The binder covered a surface of HisH, a subunit of imidazole glycerol phosphate synthase, made mostly of strands and loops with a short stretch of helix. On this surface, methionine, proline, valine and aromatic side chains lay among lysines, glutamates and an arginine. All structures and changes in binding described here were computed, and none was measured in the lab.

Target sequence: MTRIALLDYGMGNLHSAAKALEHVGATVDVTNEPKLVAQADKIVFPGVGAMRDCMQGMHEAGIDEVVRHAAFNKPVLAICVGMQALMQRSEENGGVDALGIFEGSVKRFPDVDGLKVPHMGWNQVHQADPSHPMWKDIEQDARFYFVHSFYVEPKNSGIVAATCDYGLEFCTAIHQENLFATQFHPEKSHTAGLQLLKNFVEWKI

Starting 77-residue minibinder: GYRERFEEAIADMPEEVQKILLKQFDKVLEAKAQGDDEGEVKYIMAVLDLMDDEDIELTDEQYERIMEQLEEITHDQ

Folding the sequences together gives this model.
Amino acid sequence: MTRIALLDYGMGNLHSAAKALEHVGATVDVTNEPKLVAQADKIVFPGVGAMRDCMQGMHEAGIDEVVRHAAFNKPVLAICVGMQALMQRSEENGGVDALGIFEGSVKRFPDVDGLKVPHMGWNQVHQADPSHPMWKDIEQDARFYFVHSFYVEPKNSGIVAATCDYGLEFCTAIHQENLFATQFHPEKSHTAGLQLLKNFVEWKI
Amino acid sequence: GYRERFEEAIADMPEEVQKILLKQFDKVLEAKAQGDDEGEVKYIMAVLDLMDDEDIELTDEQYERIMEQLEEITHDQ
Repeated sequence: MTRIALLDYGMGNLHSAAKALEHVGATVDVTNEPKLVAQADKIVFPGVGAMRDCMQGMHEAGIDEVVRHAAFNKPVLAICVGMQALMQRSEENGGVDALGIFEGSVKRFPDVDGLKVPHMGWNQVHQADPSHPMWKDIEQDARFYFVHSFYVEPKNSGIVAATCDYGLEFCTAIHQENLFATQFHPEKSHTAGLQLLKNFVEWKI
Repeated sequence: GYRERFEEAIADMPEEVQKILLKQFDKVLEAKAQGDDEGEVKYIMAVLDLMDDEDIELTDEQYERIMEQLEEITHDQ
């Protein structure tokens, strides 16, 4: 049975994510302890709220170094602000440095007529590489649940795993080797979301 | 406004549930009024997480009413 560390560094309500992962067959530890993270088979790296607060919480718990190490050594699923934190820098509050695992930035949706911010609701996710194991049994352009005001813009287009159209085409998932990250919330995306989480639990790297 | 419509949307729920939901919804409104993008999303997520709490049983209709009110507070610039 796959043992997953769901990272808790003081940001967000992790109950829905833990429950969804347990539903698809994982044993979940909600933890900020580096030892428990090191013992886990896989990591879920979530986040909600301000990037500045997330980065401070991770640093104070020593989780920032654990995530940087794990990103190259075991399967990682990052969600929402967890995906954003993989970039170099967010535009939030005039600029916040993030983990810097991938080159790129995090930007706010523009203030234009007809575009509601935050992007909230169901929207289609266009898979860049449908053969990736994380997309198994998920239809192209399946709908997932979004709630965010900022989006990731990676410098390297080769890591883009999916795009979404919301006033502009933006990167909504990235992947490289053992890491997969989504802007949308699989734990709130019903059947497609549960299938993505099941694919993560079953992902053999 | 938004607060009154939210109160109407949850009025048929247990009083304890109403208090918890309204507390988080008020924080959404406060964050929005301050232009706090990430706070707004944080507290929207807090409402959504409460709606998924196994101790808070919602009918499909109650769920849809709350979702409608959350979506209405997002609006064009």

The binder met the target mainly through its third and fourth helices. On helix 3, V41, I44, M45 and L48 covered a patch including target P118, M120, Y145 and V147. Binder D37 formed a salt bridge with target R108, while binder D49 and D52 paired with target K188. Helix 4 gathered L70, E71 and T74 around target M120. Each variant was made from and compared with the working design, meaning the best design up to that point.

## Variant 1: Q34E, D37P, H75Q

Together, Q34E, D37P and H75Q were predicted to be highly damaging. On helix 3, D37 had rested against target R108, S149 and F150. Proline only grazed R108 and S149, and could not replace the salt bridge. Position 34 on helix 2 had no lasting target contact before or after, while Q75 on helix 4 settled against target K116. The lost charge pair and proline's backbone constraints were plausible causes, though no mutation was isolated.

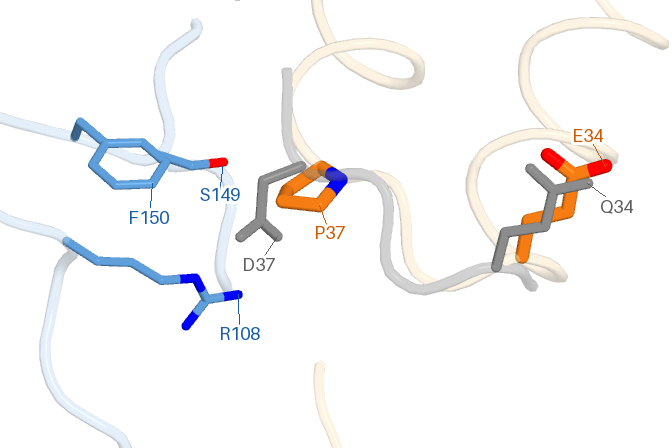
Binder mutations D37P and Q34E, with old side chains in gray, new ones in orange, and target R108, S149 and F150 in blue. Here and below, any dashes link polar atoms that lie close in one sampled model; a bond that most other predictions lack is treated as absent in the text.

## Variant 2: E40R, K42H, Q77H

The variant carrying E40R, K42H and Q77H was predicted to bind far more weakly. On helix 3, R40 gave up glutamate's contact with target P118, while H42 pressed against target V48. At the binder's tail, H77 left target D111 and only brushed V117. Binder D37 also lost its packing, although binder M45 and H75 gained hydrogen bonds. These mixed changes pointed to no single cause.

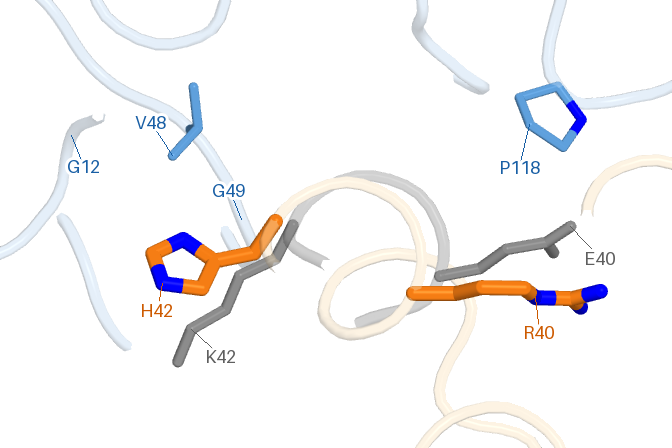
K42H and E40R, shown with target G12, V48, G49 and P118.

## Variant 3: E38Q, M45N, T74E

Combining E38Q, M45N and T74E was computed to be strongly unfavorable, and the binder could no longer be placed reliably. Binder E38 had sat near target E92, and binder T74 against target K116, P118 and M120. From the middle of helix 3, M45 had reached target V48, V147, H185 and K188. A short, polar asparagine might have filled that site poorly, but the new charge at position 74, beside nonpolar target residues, was also suspect.

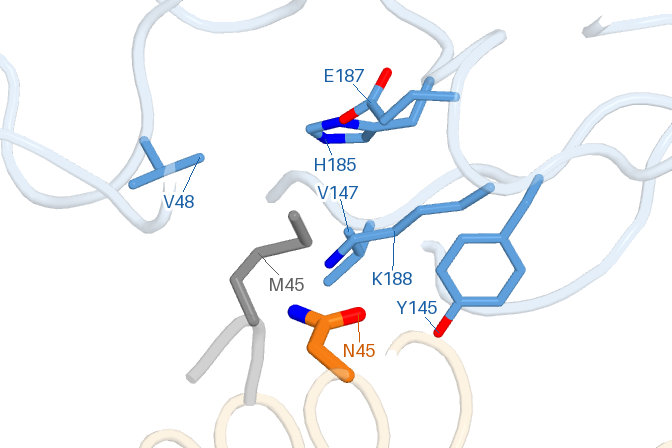
M45N among target V48, Y145, V147, H185, E187 and K188.

## Variant 4: D49E

With D49E alone, the design was predicted to bind more weakly. Like aspartate, glutamate at this helix 3 position touched target N13, hydrogen-bonded to S16 and formed a salt bridge with K188. Binder H75 additionally came to rest on target K116. The side chain had grown by a methylene, but the contacts did not explain the decline.

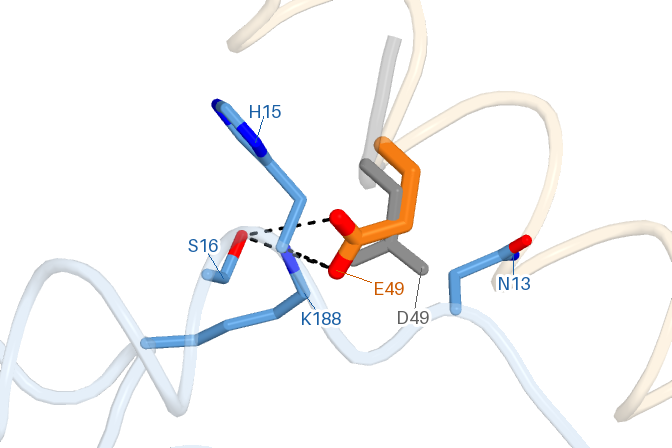
D49E beside target N13, H15, S16 and K188.

## Variant 5: E40M, L48M, T74V

E40M, L48M and T74V were predicted to be tolerated as a set, with no clear gain, and were not kept. Binder M40 still met target P118. Binder M48 retained target Y145 and K188, adding a backbone hydrogen bond to the latter. On helix 4, V74 lost target K116 but stayed on P118 and M120, nonpolar partners suited to valine. Elsewhere, binder D52 and H75 gained hydrogen bonds and D37 lost its packing, so gains and losses may have balanced.

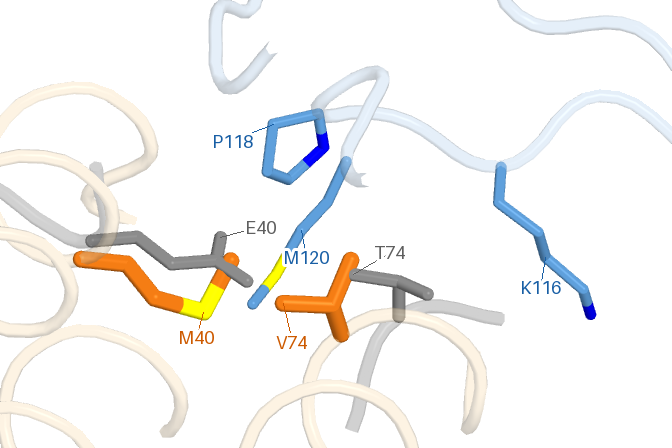
T74V and E40M with target K116, P118 and M120.

## Variant 6: V41I, D49Y, E71W

Introducing V41I, D49Y and E71W was predicted to be severely damaging, leaving no dependable binding arrangement. Binder V41 had fitted against target P118, V147 and H148, where isoleucine might have been crowded. D49Y removed a charge partner of target K188, and E71W put a large ring at a position facing target M120. Any of these could have contributed.

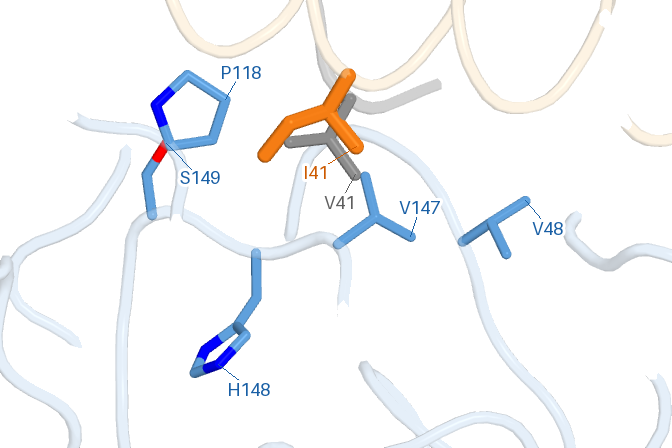
V41I with target V48, P118, V147, H148 and S149.

## Variant 7: E40M

On its own, E40M was computed to be neutral, and the working design stayed unchanged. Methionine only skimmed target P118, and binder D37 lost its packing against target R108 and F150. Neither the negative charge at position 40 nor that packing appeared essential.

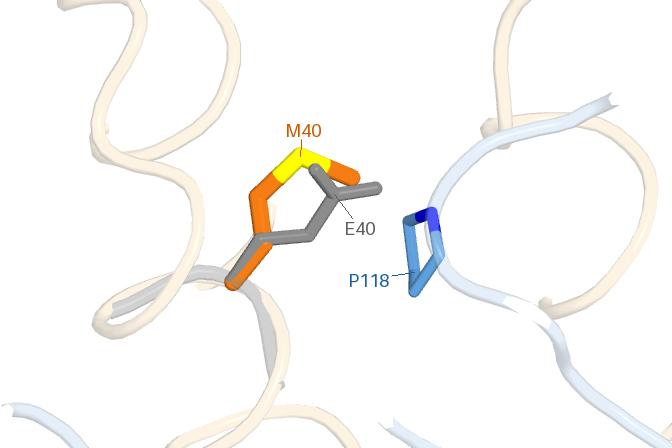
E40M next to target P118.

## Variant 8: L48Y

The single mutation L48Y was computed to be very unfavorable. On helix 3, leucine had lain against target Y145 and K188, and with tyrosine the binder's placement became uncertain. Since flexible methionine had been accepted in variant 5, the likely problem was fitting a rigid, hydroxyl-bearing ring into a space suited to an aliphatic chain.

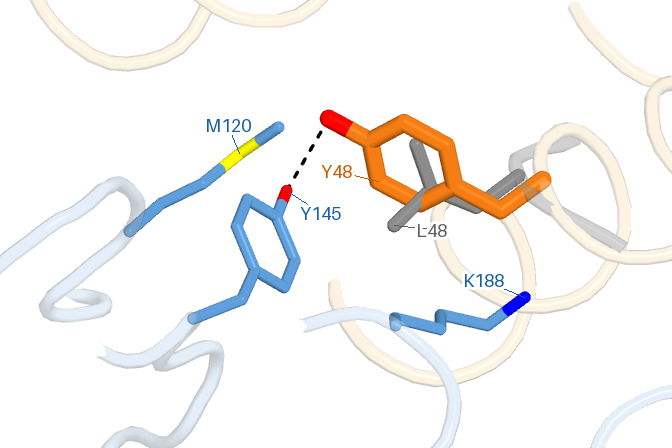
L48Y with target M120, Y145 and K188.

## Variant 9: K32F, E40M, E54K

With K32F, E40M and E54K, the binder was predicted to bind much more weakly, and no trustworthy complex emerged. E40M had been harmless alone, which cast suspicion on its companions. K32 on helix 2 had made no sustained target contact, so phenylalanine might have affected the binder's own fold. Binder E54, in a loop, had lightly touched target K19, which a lysine could repel.

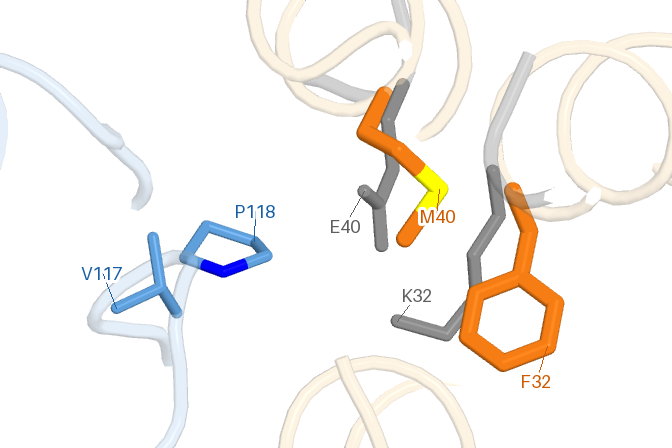
E40M and K32F overlaid on the earlier design's pose, with target V117 and P118.

## Variant 10: E71H, T74V, E75 from H75E

The helix 4 mutations E71H, T74V and H75E were predicted to be advantageous, and all three entered the working design. H71 kept the contact with target M120, and V74 sat on target P118 and M120. E75 made a backbone hydrogen bond with target K116, which histidine had only grazed. Binder Q77 also gained a hydrogen bond to the backbone of target V117, while binder I44 lost touch with target V147.

The benefit may have come from fastening the binder's end to this target loop, with hydrogen bonds beside a nonpolar contact. No one mutation could be credited, and T74V had already appeared in a neutral combination.

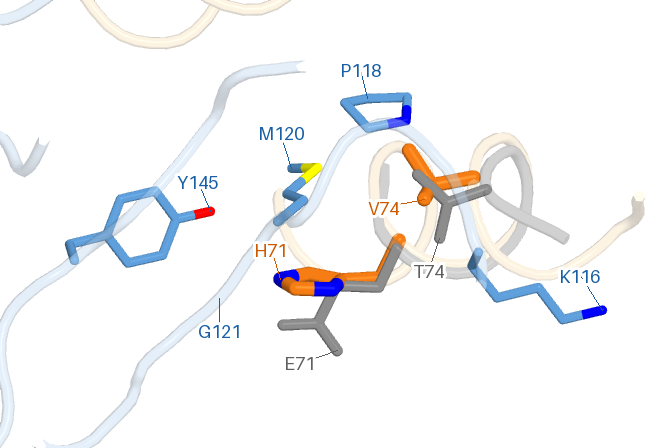
T74V and E71H with target K116, P118, M120, G121 and Y145.

## Variant 11: L48V, E54Y, V74L

Adding L48V, E54Y and V74L to the new working design was computed to be highly unfavorable, and the binding geometry could not be resolved. In that design, binder E54 had formed a salt bridge with target K19, which tyrosine could not preserve. L48V shortened the side chain facing target Y145 and K188, while V74L enlarged the one on target P118 and M120. The effects of charge and size could not be separated.

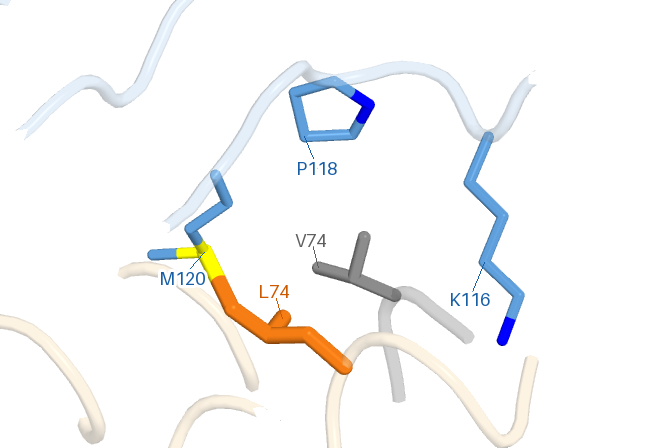
V74L with target K116, P118 and M120.

## Variant 12: D49R, H71F, E75Y

The D49R, H71F and E75Y variant was predicted to bind far more weakly, with no well-defined position on the target. D49R put a positive charge where aspartate had paired with target K188, making repulsion a reasonable explanation. The new aromatic rings on helix 4, at positions that had met target M120 and K116, might also have interfered.

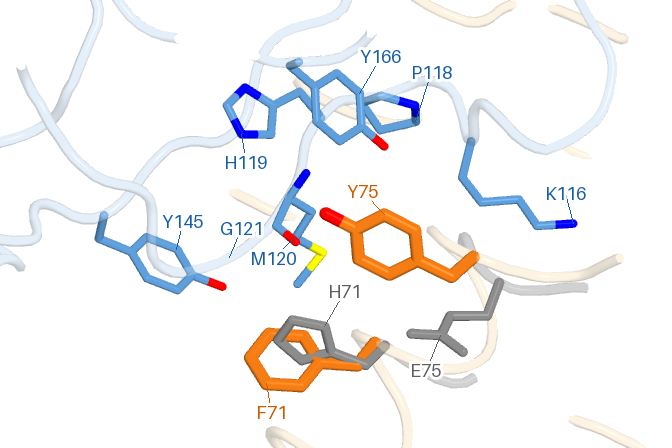
H71F and E75Y superimposed on the earlier design's pose, with target residues including K116, P118, M120 and Y145.

## Variant 13: D49E

Tried in the updated working design, D49E was predicted to be tolerated, but brought no gain and was not adopted. Glutamate kept target N13 and the K188 salt bridge. It added a hydrogen bond to target S16 but also approached negatively charged target E187, and these effects may have offset each other. The contrast with variant 4 suggested that the cost of a longer acid depended on the rest of the binder.

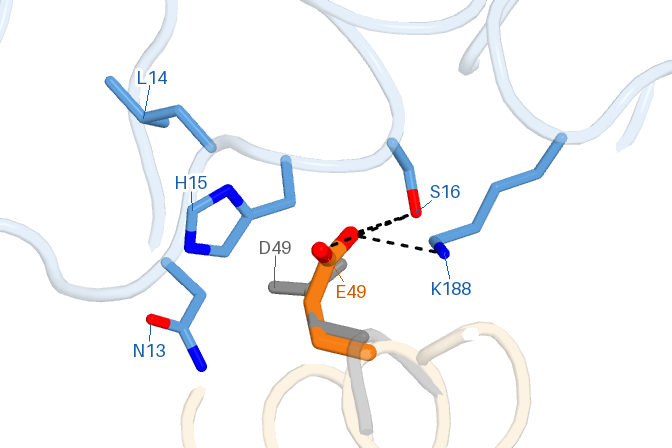
D49E with target N13, L14, H15, S16 and K188.

## Variant 14: E38S

With E38S, the binder was predicted to bind more tightly, and the mutation was carried forward. Near the start of helix 3, glutamate had contacted target G49, A50, E92 and F150, holding its negative charge close to that of E92. Serine stayed against G49 and A50, gave up F150 and hydrogen-bonded to E92. Replacing a repulsive pair of acids with a hydrogen bond probably accounted for the gain, even though the smaller side chain covered less of the target.

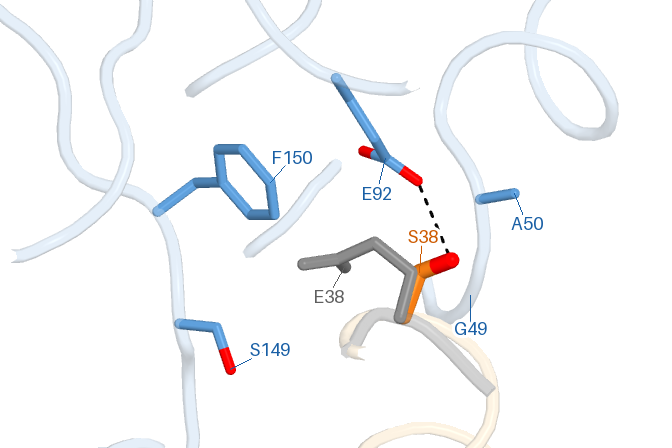
E38S with target G49, A50, E92, S149 and F150.

## Variant 15: I44F, D49S, Q77M

I44F, D49S and Q77M together were predicted to be very damaging, and the modelled complex was too uncertain to interpret. Binder I44 had leaned on target M120, where phenylalanine might have been too bulky. Binder Q77 had touched target K116 and hydrogen-bonded to the V117 backbone. D49S removed an acid facing target K188, a feature shared with variants 6 and 12, though always alongside other mutations.

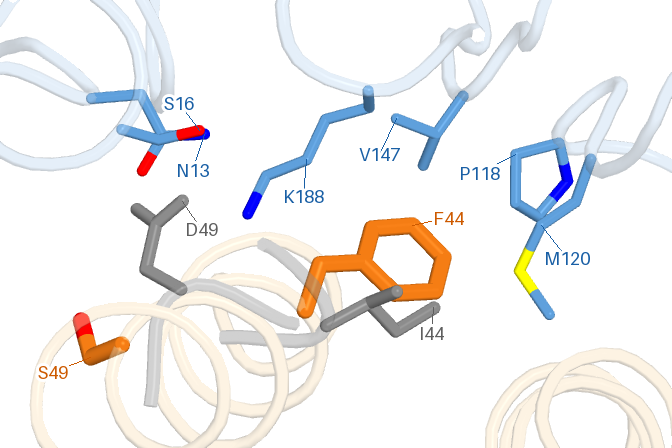
I44F and D49S with target N13, S16, P118, M120, V147 and K188.

## Variant 16: K42Y

K42Y alone was computed to be strongly unfavorable. On helix 3, lysine had touched target G49, whereas tyrosine reached target M11 and V48 as well. Binder D37 lost its packing against target R108 and S149, but similar losses had been tolerated in variants 5 and 7, so the contacts did not explain the size of the drop. The ring may have shifted the helix, or the lysine's charge may have mattered.

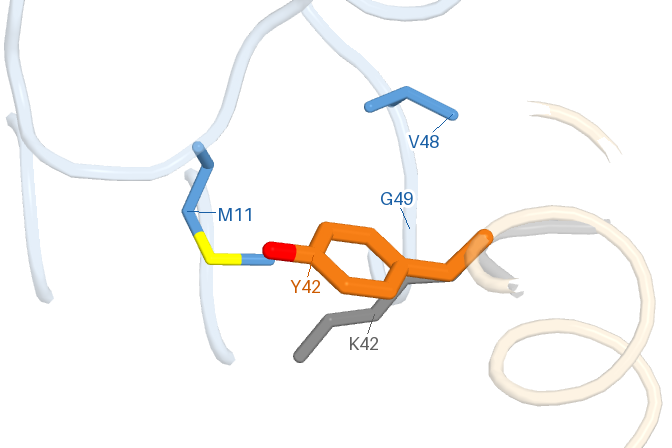
K42Y with target M11, V48 and G49.

## Variant 17: E75Q

E75Q was computed to be essentially neutral and was not retained. Glutamine preserved the backbone hydrogen bond to target K116, and binder D37 picked up a contact with target F150. A negative charge at position 75 therefore seemed unnecessary, consistent with an interaction made through the backbone.

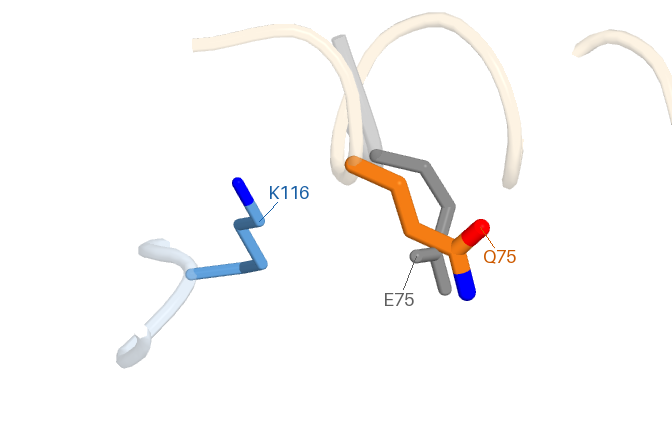
E75Q beside target K116.

## The final design and what the target favors

The best design overall was variant 14, which carried E38S, E71H, T74V and H75E. It was predicted to bind more tightly than the starting design, and its interface was modelled with confidence.

Final sequence: GYRERFEEAIADMPEEVQKILLKQFDKVLEAKAQGDDSGEVKYIMAVLDLMDDEDIELTDEQYERIMEQLHEIVEDQ

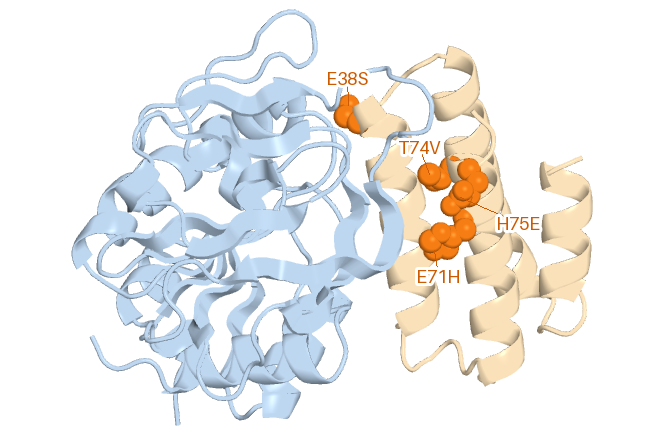
The final complex, with the target in pale blue, the binder in pale orange and side chains that differ from the start as orange spheres.

The predictions favored a binder with aliphatic side chains along helix 3, where V41, I44, M45 and L48 covered the patch around target P118, M120, Y145 and V147. Position 48 accepted leucine or, in combination, methionine. Acids flanked this core: binder D37 faced target R108, binder D49 and D52 faced target K188, and binder E54 faced target K19. Aspartate was the safer acid at position 49. Opposite target E92, the predictions preferred a small, neutral hydrogen-bonding residue, serine, at binder position 38.

On helix 4, the favored arrangement placed M67 on target Y145 and L70, H71 and V74 around target M120. Binder positions 75 and 77 hydrogen-bonded to the target loop at K116 and V117, with either glutamate or glutamine serving at 75.

The clearest things to avoid, each predicted from a single mutation, were tyrosine at binder position 42 or 48 and glutamate at 38. With less certainty, since they came in combinations, the predictions also disfavored proline at 37, a short polar residue at 45, and loss of the acid at 49 or 54.